Q: A lone arginine borders a largely hydrophobic site on a LysR family transcriptional regulator from Escherichia coli. Our starting point is a 68-residue minibinder.

Target: MMKIEPSILPSLAWFALIVRAGSFSIAASEMGITRAALSQNLKSLEERLNTKLIYRTTRNMSLTEEGQRLYEVLVSALGQIDDAL

Starting binder: SVTEEEKKKARKVLDMAIKDEDEFVKLVKENEPIGYALAYAVLLLSMAGELTEEEKKVYESVLKRLAQ

What kind of evidence do we have?

A: Every structure and outcome here is a model's best estimate, and none is measured. Each mutant is compared with the parent sequence, the best design so far.

Q: What does Glu6 to His do in the binder's first helix?

A: The mutant is predicted to bind more weakly. Glu6 forms a salt bridge with target Arg20, which a mostly neutral histidine probably cannot replace. The mutant's position on the target is uncertain.

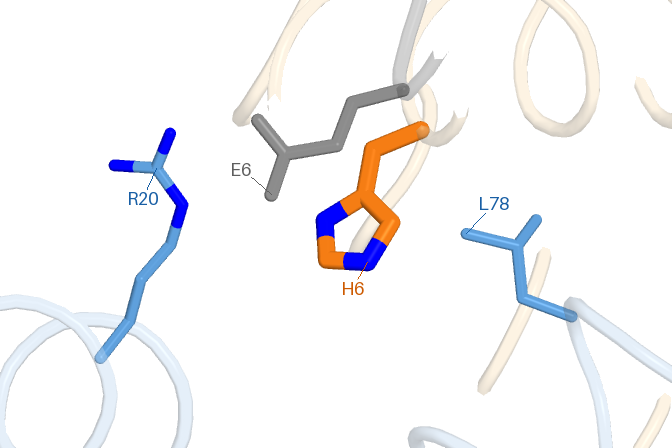
Glu6 to His near target Arg20 and Leu78, overlaid on the parent's pose, with the old side chain gray, the new orange and target residues blue. Dashes in these pictures mark polar contacts in a single prediction; some don't hold up in repeat predictions, and the text doesn't count them.

Q: And Glu6 to Gln with Lys12 to Leu, in the same helix?

A: Together they are predicted to diminish binding, and no reliable pose emerges. They remove the charges that pair with target Arg20 and Asp82, a plausible cause.

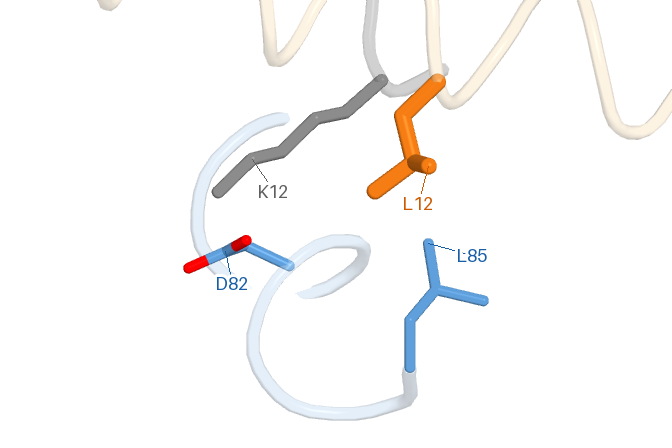
Lys12 to Leu near target Asp82 and Leu85.

Q: What about Tyr36 to Phe, in the third helix?

A: This mutant is predicted to bind more tightly and becomes the parent sequence. Tyrosine lies against target Leu9, Leu12, Val73 and Leu74. Phenylalanine keeps Leu12 and Leu74, trading the others for Ala13, Ala16 and Leu78. Without its hydroxyl, the ring presumably settles more easily among these nonpolar side chains.

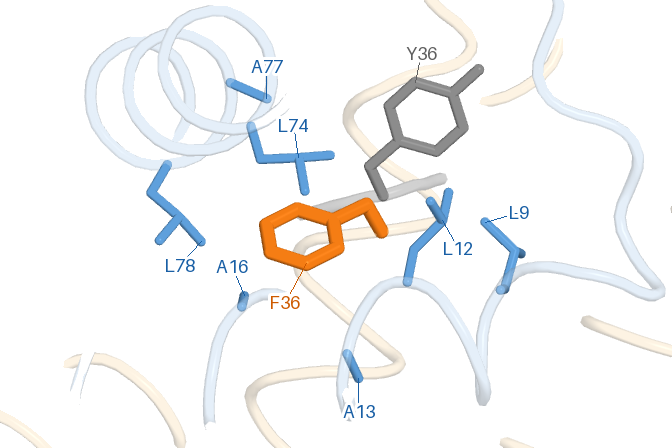
Tyr36 to Phe among target Leu12, Ala13, Ala16, Leu74 and Leu78.

Q: Lys12 to Arg with Phe36 to Ile?

A: The pair is predicted to diminish binding. Arginine forms a salt bridge with target Asp82, which Lys12 lacks in this parent. Isoleucine touches target Ile4 but loses Ala13, Ala16 and Leu78, so poorer filling may outweigh the bridge.

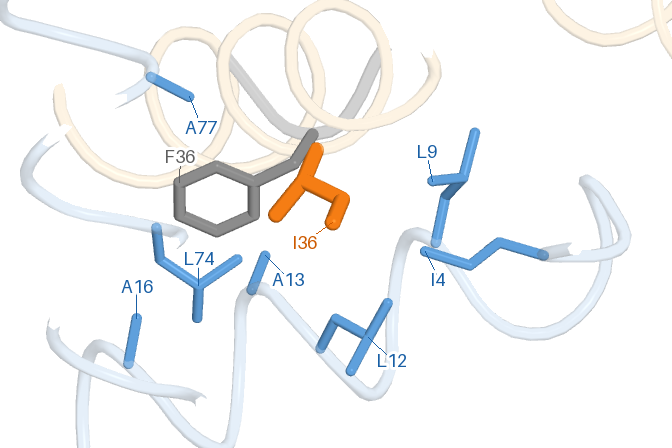
Phe36 to Ile near target Ile4, Leu12 and Leu74.

Q: How does Ser1 to Val, at the binder's tip, fare with Glu6 to Gln?

A: The mutant is predicted to bind more weakly. Ser1's backbone hydrogen bonds to target Arg20 and Glu30 disappear, and Gln6 only grazes Arg20. Either loss could matter.

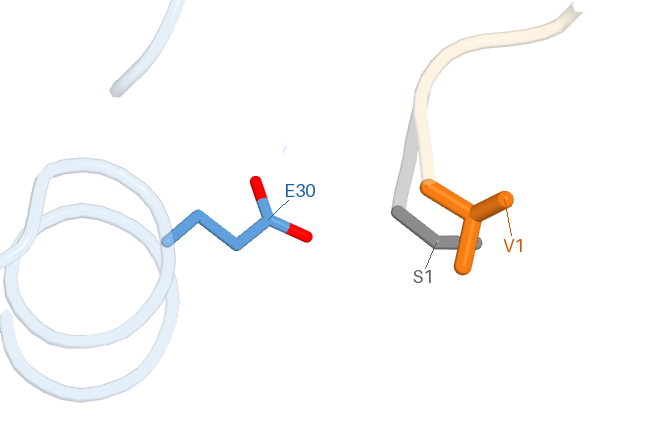
Ser1 to Val beside target Glu30.

Q: Pro33 to Glu with Ala37 to Ser, both in the third helix?

A: These are predicted to diminish binding sharply, leaving the pose uncertain. Pro33 rests on target Ala77, and Ala37 brushes target Leu78 and Ile81. Polar groups probably suit this greasy surface poorly.

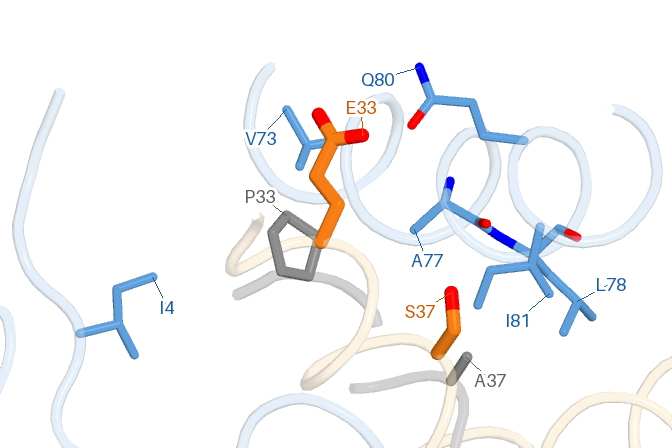
Pro33 to Glu and Ala37 to Ser near target Ala77, Leu78 and Ile81.

Q: What happens with Leu63 to Tyr, in the fourth helix?

A: It is predicted to bind much more weakly, with no dependable placement. Leu63 only skims target Pro6 and Leu9, so lost contacts explain little. The larger ring may crowd the interface or the binder's own fold.

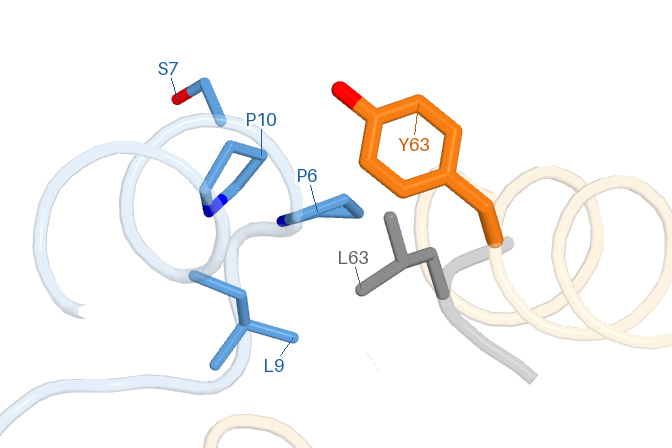
Leu63 to Tyr near target Pro6 and Leu9.

Q: And nearby Leu66 to Pro?

A: That mutation is predicted to diminish binding. Leucine sits against target Pro6, whereas proline makes no consistent contact and may also fray the helix end.

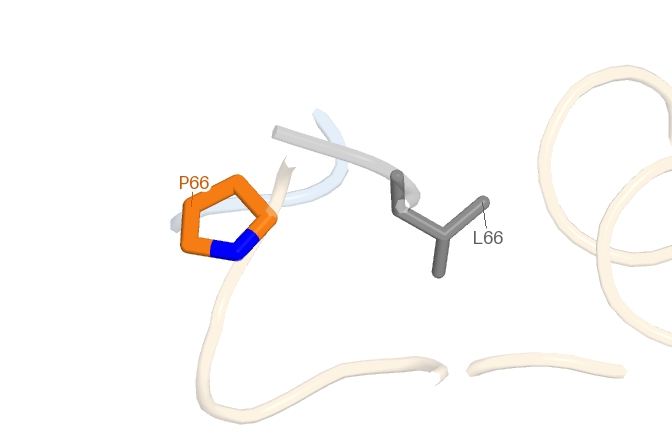
Leu66 to Pro, with the old binder overlaid on the new pose and no target residue close enough to draw.

Q: Lys12 to Ser?

A: The mutant is predicted to bind more weakly. Lysine's long hydrocarbon stem lies on target Leu85, and serine seems too short to do more than graze it.

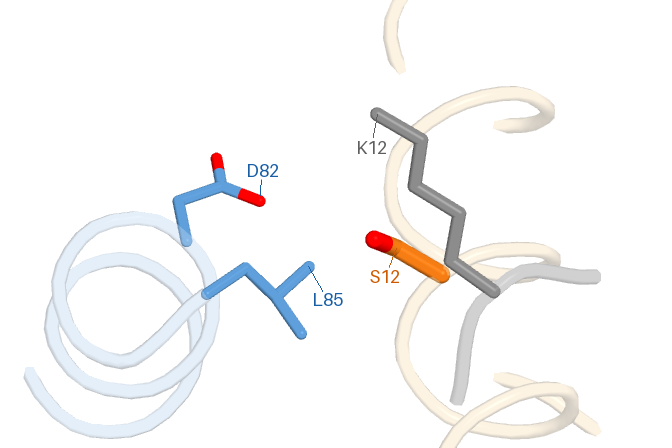
Lys12 to Ser near target Asp82 and Leu85.

Q: What does Pro33 to Val do?

A: It is predicted to diminish binding. Both residues touch target Ala77, but elsewhere binder Phe36 loses target Leu78, and binder Ser1 loses its hydrogen bond to target Glu30. Valine, branched close to the backbone, may nudge the helix out of place.

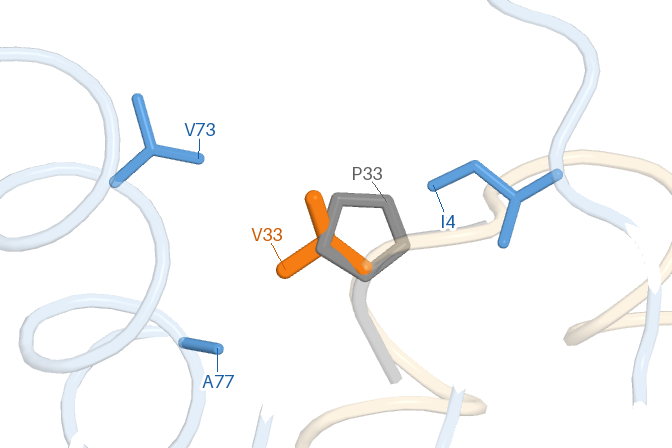
Pro33 to Val near target Ile4, Val73 and Ala77.

Q: Glu32 to Pro, early in the third helix, with Phe36 to Tyr?

A: This mutant is predicted to bind far more weakly, and its pose is unreliable. Proline cannot reproduce Glu32's hydrogen bond to the backbone of target Ile4, and tyrosine restores the less favored hydroxyl. Their shares cannot be separated here.

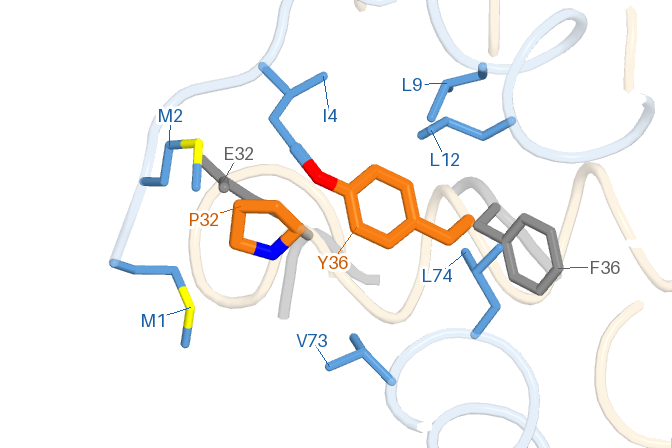
Glu32 to Pro and Phe36 to Tyr near target Ile4, Leu9 and Leu74.

Q: Lys12 to Ser with Phe36 to Tyr?

A: The combination is predicted to diminish binding greatly, with no trustworthy pose. Each substitution is also disfavored alone, so poorer packing at target Leu85 and around target Leu74 may add up.

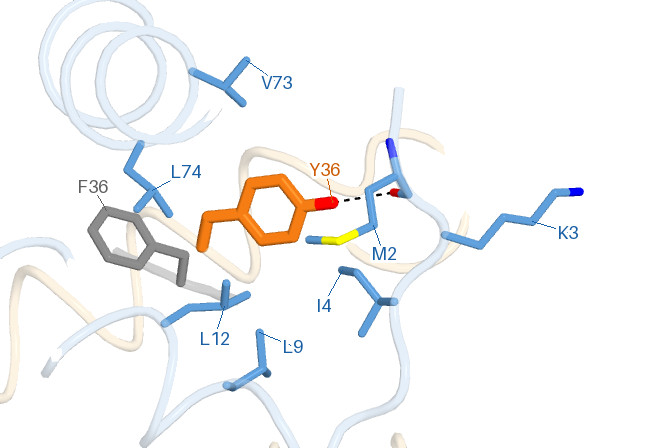
Phe36 to Tyr near target Leu9, Leu12, Val73 and Leu74.

Q: How about Ser1 to Phe with Tyr40 to Phe, in the third helix?

A: The mutant is predicted to bind more weakly. Phe40 keeps tyrosine's contacts with target Ala13, Ala16 and Leu78. Phe1 adds packing on target Leu17, Arg20, Ala21 and Glu30, though it loses the hydrogen bond to Glu30. The contacts offer no clear explanation.

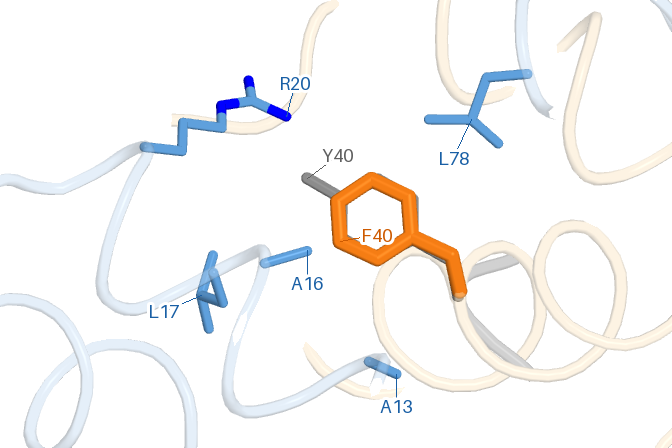
Tyr40 to Phe among target Ala13, Ala16, Arg20 and Leu78.

Q: Ser1 to Met?

A: Predicted binding is about the same, and the parent sequence stays. The hydrogen bonds to target Arg20 and Glu30 persist, presumably because they come from the binder's backbone.

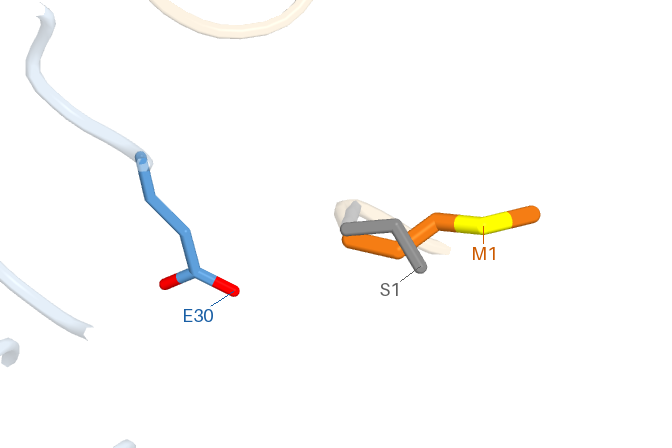
Ser1 to Met beside target Glu30.

Q: Lys9 to Tyr, in the first helix, with Glu32 to Pro?

A: The pair is predicted to boost binding, and both enter the parent sequence. Lys9's salt bridge with target Asp82 gives way to a ring that lies on target Leu78 and Ile81 and hydrogen-bonds to the Leu78 backbone. Pro32 still touches target Ile4, without the hydrogen bond, and proline often suits a helix's first turn. Neither mutation can be credited alone.

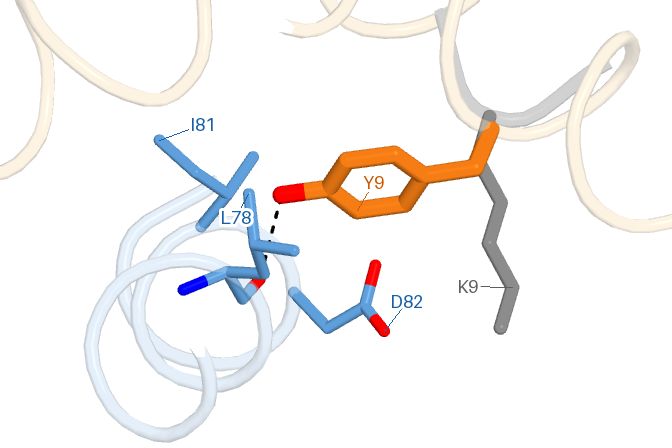
Lys9 to Tyr near target Leu78, Ile81 and Asp82.

Q: Met16 to Ala, also in the first helix, with Phe36 to Ala?

A: This mutant is predicted to bind more weakly. Binder residue 16 now only brushes target Leu85, while Ala36 keeps just target Leu12 and Leu74. Binder Tyr9 also loses its hydrogen bond. The small side chains probably leave gaps that new contacts elsewhere cannot offset.

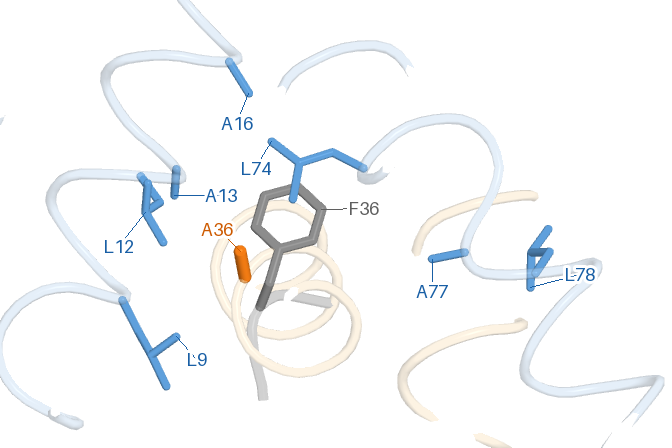
Phe36 to Ala near target Leu12, Ala13, Ala16 and Leu74.

Q: What about Pro33 to Leu?

A: It is predicted to boost binding substantially and is carried forward. In this parent, Pro33 only skims target Ile4 and Ala77, whereas leucine rests against Ala77. Meanwhile binder Tyr9 trades target Ile81 for Asp82. Leucine may offer better reach and helical fit than valine or proline, though the contacts hardly explain so large a gain.

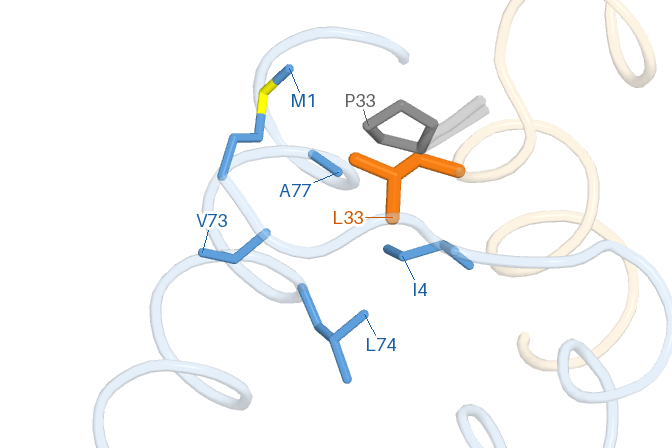
Pro33 to Leu near target Ile4, Val73, Leu74 and Ala77.

Q: And Ser1 to Gly?

A: Binding is predicted to be essentially unchanged, so serine stays. Glycine keeps the backbone hydrogen bond to target Arg20 and loses the one to Glu30, which appears dispensable.

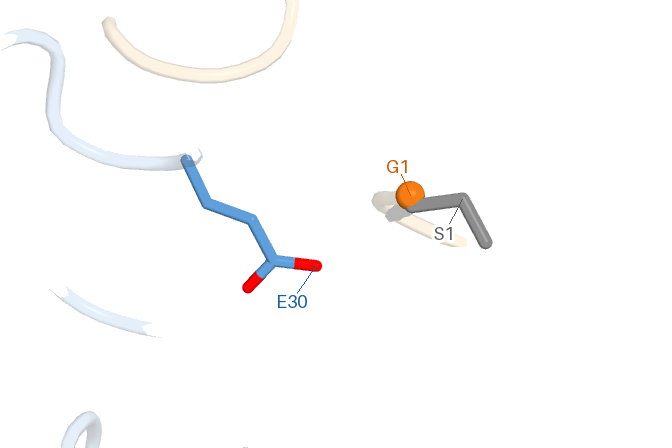
Ser1 to Gly beside target Glu30.

Q: Which design is best overall?

A: The one carrying Lys9 to Tyr, Glu32 to Pro, Pro33 to Leu and Tyr36 to Phe. It is predicted to bind far more tightly than the starting binder, with a confidently modelled interface.

Final binder: SVTEEEKKYARKVLDMAIKDEDEFVKLVKENPLIGFALAYAVLLLSMAGELTEEEKKVYESVLKRLAQ

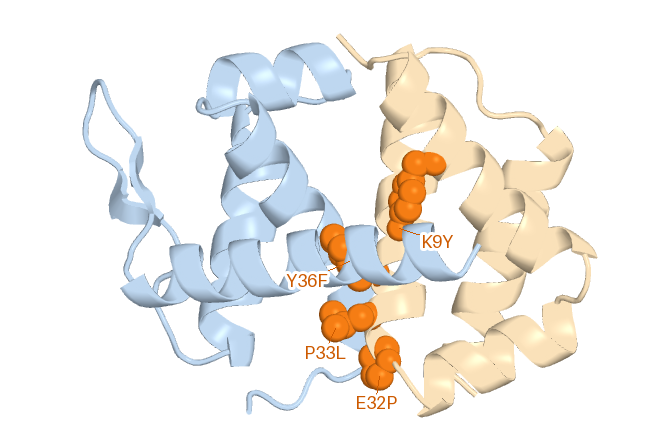
The final complex, with the target pale blue, the binder pale orange and side chains that differ from the start as orange spheres.

Q: What does this target want from a binder?

A: The predictions favor a well-fitted hydrophobic center with polar contacts at its edges. The binder's third helix supplies the center: Phe36 among target Leu12, Ala13, Ala16, Leu74 and Leu78, and Leu33 on target Ala77. Binder Ile34, Tyr40, Leu43 and Met47 extend this surface from target Ile81 to Leu17 and Met31.

Along the first helix, they favor an acid at position 6 for target Arg20, and long side chains at 12 and 16 for target Leu85, with Lys12 also pairing with target Asp82. Tyr9, against target Leu78, is favored together with Pro32. Position 1 works through its backbone and accepts serine, methionine or glycine.

They disfavor a hydroxyl or smaller side chain at binder position 36, valine at 33, polar residues at 33 and 37 together, serine at 12, tyrosine at 63 and proline at 66.